Designing a minibinder against a Uma2 family endonuclease

The starting design is an 89-residue minibinder that lays its second and third helices against a Uma2 family endonuclease from Verrucomicrobiota. All structures and binding outcomes described here come from computation, and none has been measured.

The target sequence is: MSEAYEEVIQGEMVSRRPPPLAHETLVNRLHALVATALGPNAALQLLPPRASLQLADDCVLRPDLTVVRTAPELAGSARLYLVAEVLLPGDHHLDTFVKKQLWSDLRLPRLWMVDPRYLNVEVYGLGEYGFTLEDILAHHHPLTDPELPGLGCSMDELFARL

The starting binder sequence is: MLFYEKIFLYFLKKLNPENQEIIKKRLKAQLETILEEFEKTGDIKEFKKKYFEMMKDLLEQFLYEYFKNNEELLKEIKKVFDKAEKELK

A model of the two together, with the target as the first chain:
């Protein structure tokens, strides 16, 4: 059984409800897919689900999936490569918007917003002025990433039997 | 057309063309998903609920993205959707 957890956003503690079983099943699938796609790639590292990330004095986030760069000269948020957030049922849209803006302000290169309500994934890349929506994946569209060449699970496969 | 749908279209038209296209793309993808579920189940009550939630989600999202400095507007829009939600029940 999963447990509630806390994040700190703009200095305020935000309690997150215990994720339901379906949410955790999806998070585990994403981790398995990314781990397989990474294989022996030493340049990237997949962190445990909801690893605690101290990103600023007033910001502690615990994303469902985090991939970081292993280069020793990188520190803090500069290490971040990819975050995936799986939306919980009943999440407030303010929280979703605020978290996307936080990731954009931290210059995160890749963000996946996974929405089991609509069985889609929004893929964001970082542009000069913040996130650019690169694609909305649905149905047979595969989940792909330039630095994860073995990745290719369709949305139908990702969201099956939840 | 219901009043909340008129509000959605009013604000959609105020966005520049690039942002309009983003919202239209989201709407298309999300609507296809809930229509496919309706085709499988035939549950019109569930479809109406999901359609309302989708429209509310989309409007709130793009208001925050493009109109975030107007808290009074956001409050009034929330009232419109809360009233419409009661009428669906």
């Amino acid at each position: 059984m999963s447990e509630a957890y806390e994040e700190v956003i703009q200095g305020e503690m935000v309690s997150r409800r215990p994720p339901p079983l379906a949410h955790e099943t999806l998070v585990n699938r994403l981790h398995a897919l990314v781990a397989t796609a990474l294989g022996p790639n030493a340049a990237l590292q997949l962190l445990p689900p909801r690893a605690s990330l101290q990103l600023a004095d007033d910001c502690v986030l615990r994303p469902d999936l985090t991939v970081v760069r292993t280069a020793p000269e990188l520190a803090g948020s500069a290490r971040l490569y990819l975050v995936a957030e799986v939306l919980l049922p009943g999440d407030h849209h303010l929280d979703t918007f605020v978290k996307k803006q936080l990731w954009s302000d931290l210059r995160l290169p890749r963000l996946w917003m996974v929405d089991p309500r609509y069985l889609n994934v929004e893929v964001y890349g970082l542009g000069e002025y913040g996130f650019t929506l690169e694609d909305i994946l649905a149905h047979h569209h595969p989940l792909t990433d330039p630095e994860l060449p073995g990745l290719g699970c369709s949305m139908d496969e990702l969201f099956a039997r939840l | 057309m219901l009043f909340y749908e008129k509000i959605f279209l009013y604000f959609l038209k105020k966005l520049n063309p690039e942002n309009q296209e983003i919202i239209k793309k989201r709407l298309k993808a999300q609507l296809e998903t809930i229509l496919e579920e309706f085709e499988k189940t035939g549950d019109i009550k569930e479809f109406k609920k999901k359609y309302f939630e989708m429209m509310k989600d989309l409007l709130e999202q793009f208001l925050y993205e493009y109109f975030k400095n107007n808290e009074e507007l956001l409050k009034e829009i929330k009232k419109v959707f809360d009233k419409a939600e009661k009428e669906l029940k």

On binder helix 2, K25 and R26 form salt bridges with the target's D135 and E122, while Q30, T33 and I34 gather around the target's Y118. On helix 3, M54 also meets Y118, D57 pairs with the target's R117, Y64 rests on L94 and F97, and E65 pairs with K100. Throughout, residues numbered above 89 belong to the target and the rest to the binder. Each mutant is built from the best design so far, the incumbent, and compared with it.

What does E60Y do? It is predicted to leave binding about the same. The glutamate on helix 3 only grazes the target's H93, whereas tyrosine packs against it. The added contact brings no evident benefit, so the starting design stays.

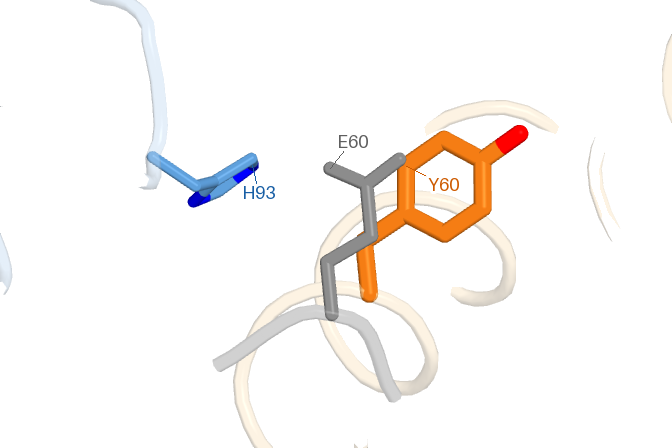
E60Y beside the target's H93, with the old side chain in gray, the new one in orange and the target in blue. Only one of the repeated predictions is pictured each time, with dashes for its possible hydrogen bonds; the description keeps to bonds found in a majority of the models.

How does E65M fare? The predicted effect is negative, and the swap is dropped. Methionine keeps the glutamate's packing on the target's F97 but has no charge to pair with K100. The binder's K25 also loses its packing on I136. The missing salt bridge is the likeliest cause.

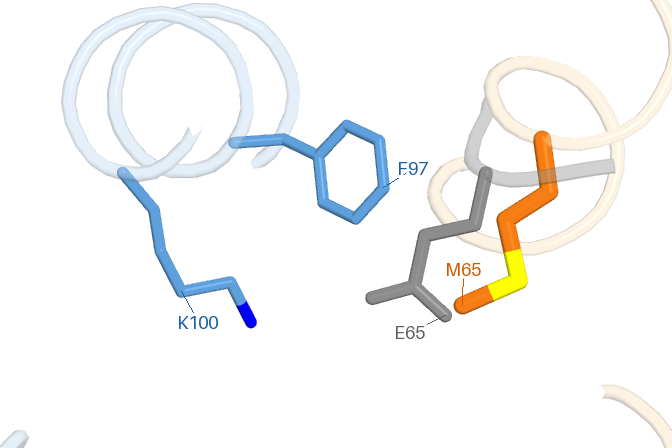
E65M with the target's F97 and K100.

What follows from K25R+R26Y? This mutant is predicted to weaken binding greatly and is set aside. In the incumbent, K25 pairs with the target's D135, and R26 pairs with E122 and hydrogen-bonds to Y124. The mutant cannot be placed reliably, so its contacts are unknown. Tyrosine removes a positive charge facing an acidic residue, a plausible cost, but the two swaps cannot be separated.

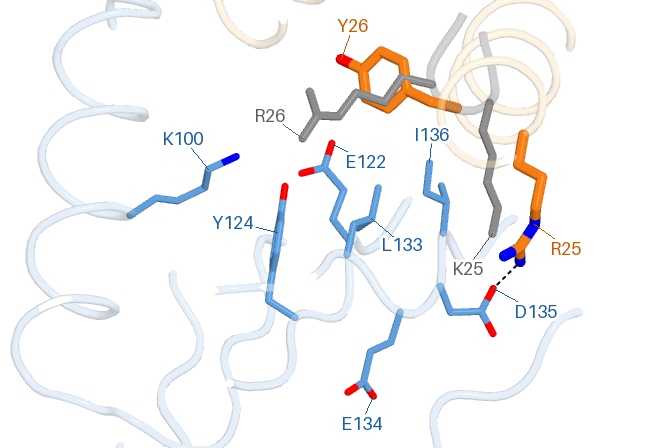
K25R+R26Y near the target's E122, Y124, D135 and I136.

What about K50R, on helix 3? It is predicted to strengthen binding. Lysine makes no lasting contact, while arginine hydrogen-bonds to the backbone of the target's R117. Both are positive, so the gain probably comes from arginine's longer reach and its broad array of hydrogen-bond donors. This mutant becomes the incumbent.

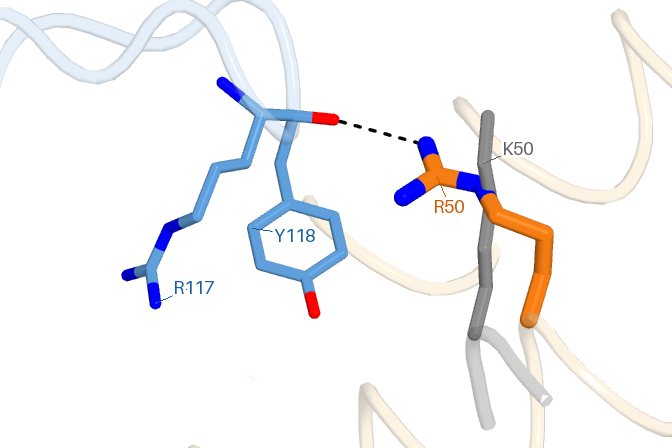
K50R with the target's R117 and Y118.

Where does E32D+E36Y+E60N+Q61L lead? The predicted effect is strongly negative, and the incumbent stands. On helix 2, E32 and E36 both hydrogen-bond to the target's H139; the shorter D32 hardly reaches it, and Y36 finds no stable partner. On helix 3, N60 gains a hydrogen bond to H93, and both N60 and L61 pack on F97. Losing the hold on H139 may outweigh these additions, though no single swap can be blamed.

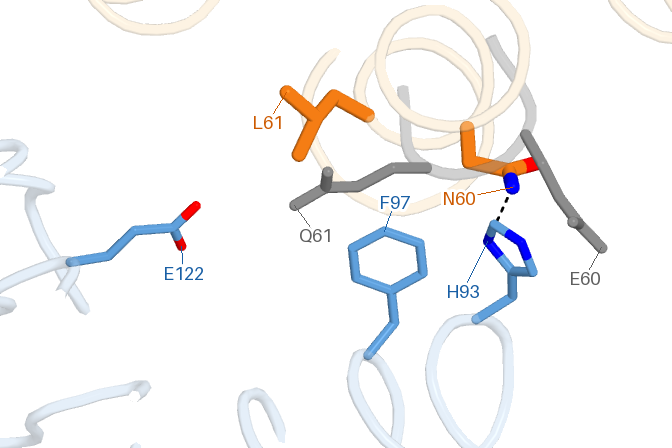
E60N+Q61L with the target's H93, F97 and E122.

How does K25L+R50M+E53F+E60T compare? Binding is predicted to weaken sharply, so none of these swaps is kept. Leucine cannot form K25's salt bridge with the target's D135, and methionine cannot supply R50's hydrogen bond to R117. E53 lies at the fringe of Y118, and E60 packs on H93. With no dependable placement for the mutant, the loss of those polar links is only a possible explanation.

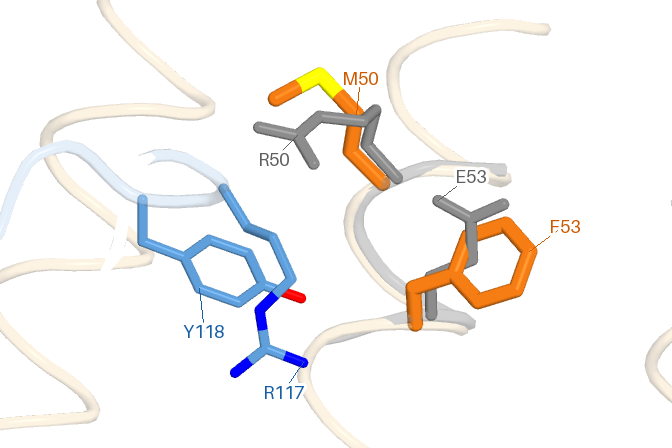
R50M+E53F, overlaid on the incumbent's pose, with the target's R117 and Y118.

What is the result of T33N+R50K? A large weakening is predicted, and the incumbent stays. Asparagine still packs on the target's Y118 and L119 but lacks threonine's hydrogen bond to the Y118 backbone, and the neighboring I34 loses its packing on Y118. Returning to lysine at 50 gives up the bond to R117. That reversal probably explains part of the loss, and a poorer fit of asparagine against this loop may add to it.

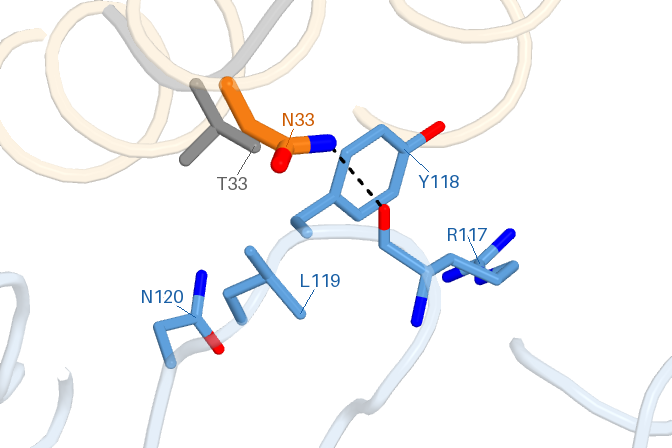
T33N beside the target's R117, Y118, L119 and N120.

What happens with I22M, on helix 2? The swap is predicted to weaken binding and is not adopted. Isoleucine and methionine both pack on the target's L133, so the contacts do not explain the difference.

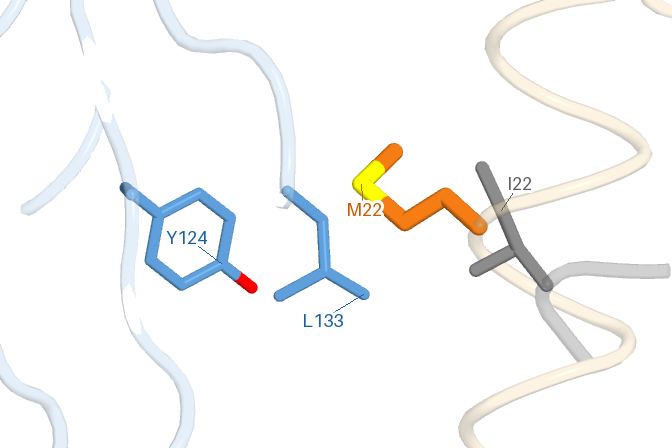
I22M with the target's Y124 and L133.

And K25M+E65M? Here the predicted effect is strongly negative, and the mutant is discarded. M25 packs on the target's L133, D135 and I136 but gives up the salt bridge with D135. M65 loses both K100 and F97. Since E65M alone was a milder setback in the starting design, removing the charge at 25 probably adds to the cost, despite the wider packing.

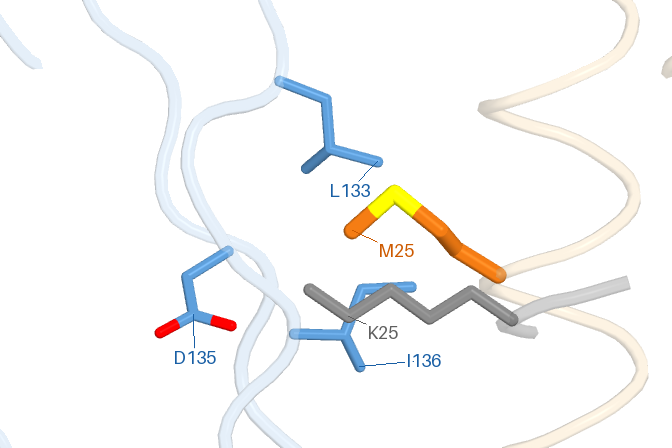
K25M against the target's L133, D135 and I136.

What does Q30F+E36D bring? Binding is predicted to strengthen. Glutamine at 30 packs on the target's Y118, and phenylalanine covers N120 as well. The shorter D36 gives up the hydrogen bond to H139, and E32 stops packing there. Elsewhere, the binder's D57 gains packing on Y118, L74 on L94, and K78 on H92. An aromatic ring against tyrosine is an appealing explanation, although neither swap is tested alone. Both join R50 in the new incumbent.

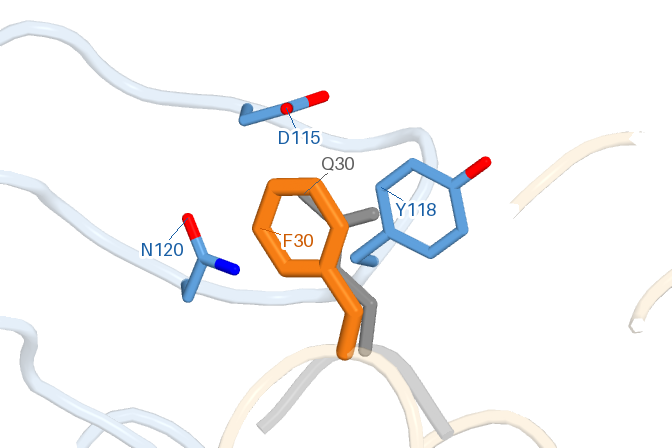
Q30F with the target's D115, Y118 and N120.

How does I22M+A29V+E53Q+K68G turn out? Its predicted effect is positive, and all four swaps are carried forward. Alanine at 29 scarcely reaches the target, while valine packs on N120, I136 and A138. M22 now extends beyond L133 to D135 and I136. Q53 stays at the edge of Y118, and G68, in a loop, largely gives up lysine's contact with F97.

Around them, K25 takes up its contacts with D135 and I136 again and E32 hydrogen-bonds to H139, while packing is lost between F30 and N120, D57 and H93, and E65 and F97. Better filling of the surface around I136 may explain the gain. Because I22M alone was unfavorable, methionine either depends on its new surroundings or is carried by the other swaps.

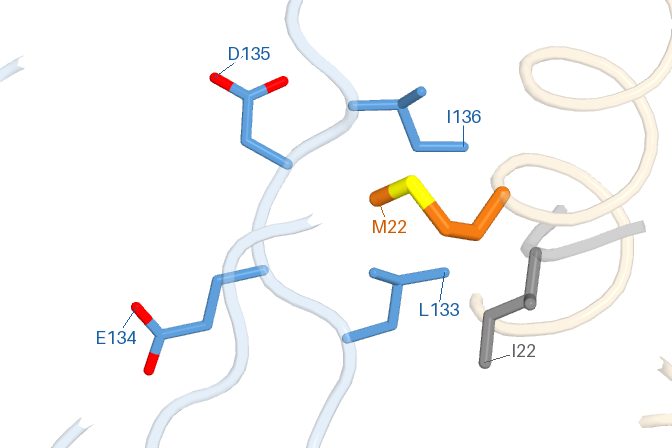
I22M with the target's L133, E134, D135 and I136.

What comes of M22E+D36P+D57L+E60Y? The mutant is predicted to weaken binding severely and is rejected. It has no trustworthy pose, but several hazards are apparent. Glutamate at 22 would bring a negative charge near the target's D135, proline could disrupt helix 2, and leucine cannot reproduce D57's salt bridge with R117 or hydrogen bond to Y118. E60, which here hydrogen-bonds to H93, is replaced too, though E60Y alone was neutral earlier.

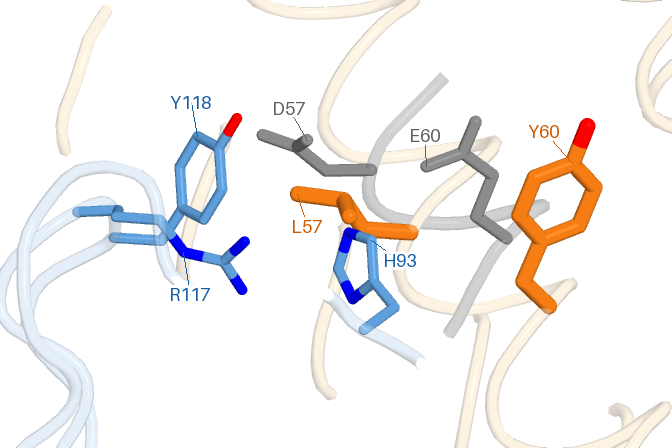
D57L+E60Y, overlaid on the incumbent's pose, with the target's H93, R117 and Y118.

What is the effect of Q20D+F38Y, both on helix 2? It is predicted to be strongly negative, leaving the incumbent in place. Neither position holds a steady target contact before or after. Elsewhere, D57 loses packing on the target's R117, E65 loses its hydrogen bond to Y124, and R26 comes near the like-charged K100. The swaps may disturb the binder's own structure, but the contacts offer no direct explanation.

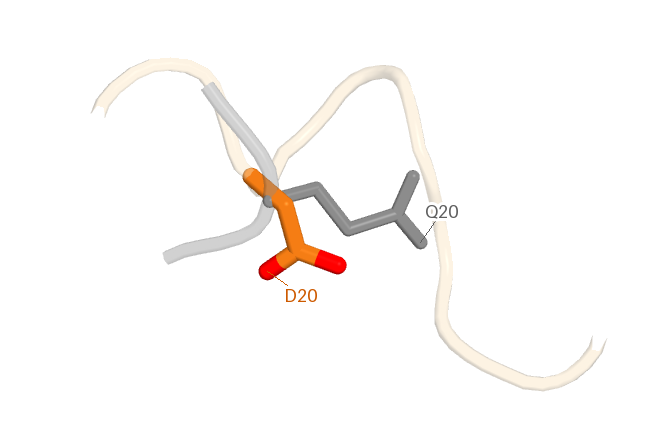
Q20D, with no target residue near enough to be drawn.

What does I34V change? Predicted binding is essentially unchanged, so I34 is retained. Valine is smaller but still packs on the target's Y118. The binder's E32 and R50 gain packing on H139 and Y118 respectively, while M22 loses D135. Either branched, nonpolar side chain seems adequate here.

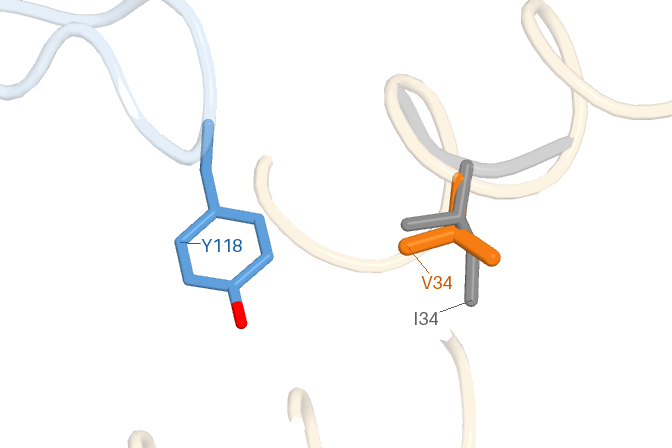
I34V beside the target's Y118.

How does F30L+Q53M do? It is predicted to weaken binding, and the incumbent remains. Leucine packs on the target's Y118 as phenylalanine does, position 53 only brushes that residue either way, and M22 loses its contact with D135. A flat ring may suit Y118 better than leucine does, but the contacts barely distinguish them, and Q53M could contribute.

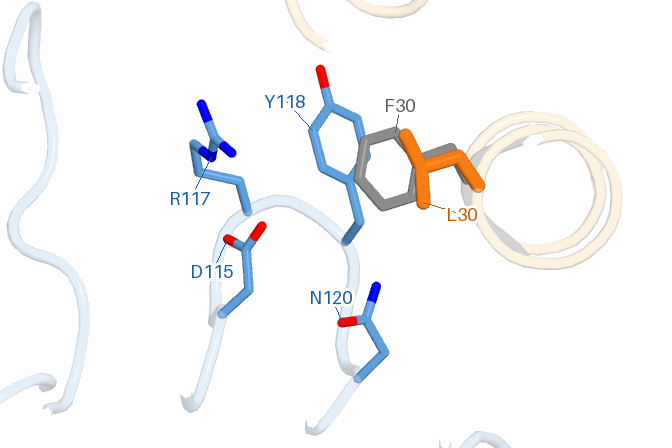
F30L with the target's D115, R117, Y118 and N120.

Where does R26K+V29S+Q53M+E65I land? The prediction is a large weakening, and these swaps are left behind. K26 keeps the salt bridge with the target's E122 but sits near the positive K100. S29 hydrogen-bonds to N120 and still touches I136, yet loses valine's packing on N120 and A138. M53 remains peripheral, and I65 loses glutamate's links to K100 and Y124.

The binder also shifts, breaking the salt bridge between K25 and D135. New contacts from D36 to H139, Q61 to F97 and Y64 to V98 apparently do not compensate. The result fits the earlier losses at 65 without isolating a cause.

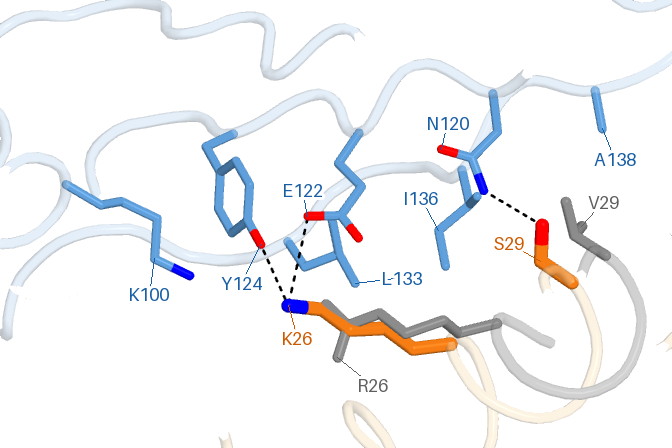
R26K+V29S with the target's K100, N120, E122, Y124, I136 and A138.

What about T33A+Y64E? The predicted effect is about neutral, and the incumbent is kept. Alanine still packs on the target's Y118 and L119 without threonine's hydrogen bond. E64 keeps contact with F97, loses L94 and hydrogen-bonds to H93. Meanwhile Q61 gains packing on T96, as E60 loses it on H93 and M22 on D135. Neither the hydroxyl at 33 nor the ring at 64 appears essential, although the swaps could offset each other.

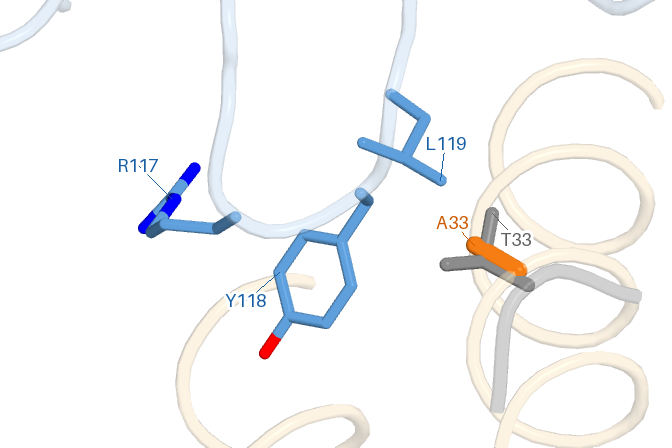
T33A with the target's R117, Y118 and L119.

The best design overall carries I22M+A29V+Q30F+E36D+K50R+E53Q+K68G. It is predicted to bind far more strongly than the starting design, with a confidently modelled interface.

Its sequence is: MLFYEKIFLYFLKKLNPENQEMIKKRLKVFLETILDEFEKTGDIKEFKKRYFQMMKDLLEQFLYEYFGNNEELLKEIKKVFDKAEKELK

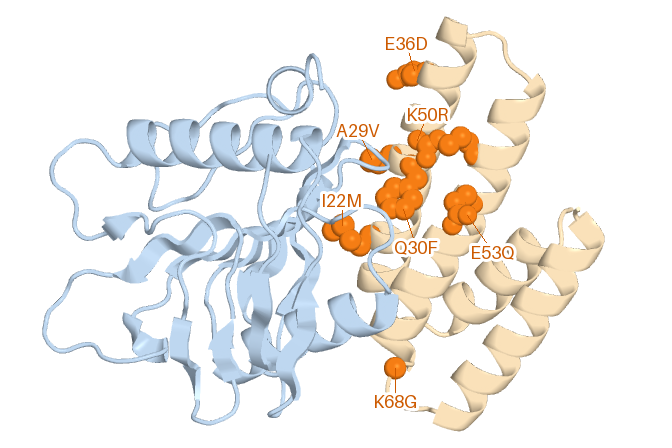
The final complex, with the target in pale blue, the binder in pale orange and side chains that differ from the start as orange spheres.

The predictions favor a binder that surrounds the target's Y118 with nonpolar surface from F30, I34 or V34, M54 and a small residue at 33. Beside it, they favor arginine at 50 to reach the R117 backbone and aspartate at 57 to meet its charge. Along the target's strand, positive side chains at 25 and 26 face D135 and E122, with M22 and V29 packing around I136 and E32 reaching H139. Against the target's helix, glutamate at 65 complements K100, while 60 and 64 seem more tolerant. The clearest single-swap evidence supports R50 and E65; most other preferences rest on combined swaps.

The predictions disfavor trading these charged side chains for nonpolar ones, even when packing increases. They also suggest caution with asparagine at 33, proline within helix 2, and swaps at positions such as 20 and 38, which may matter without touching the target.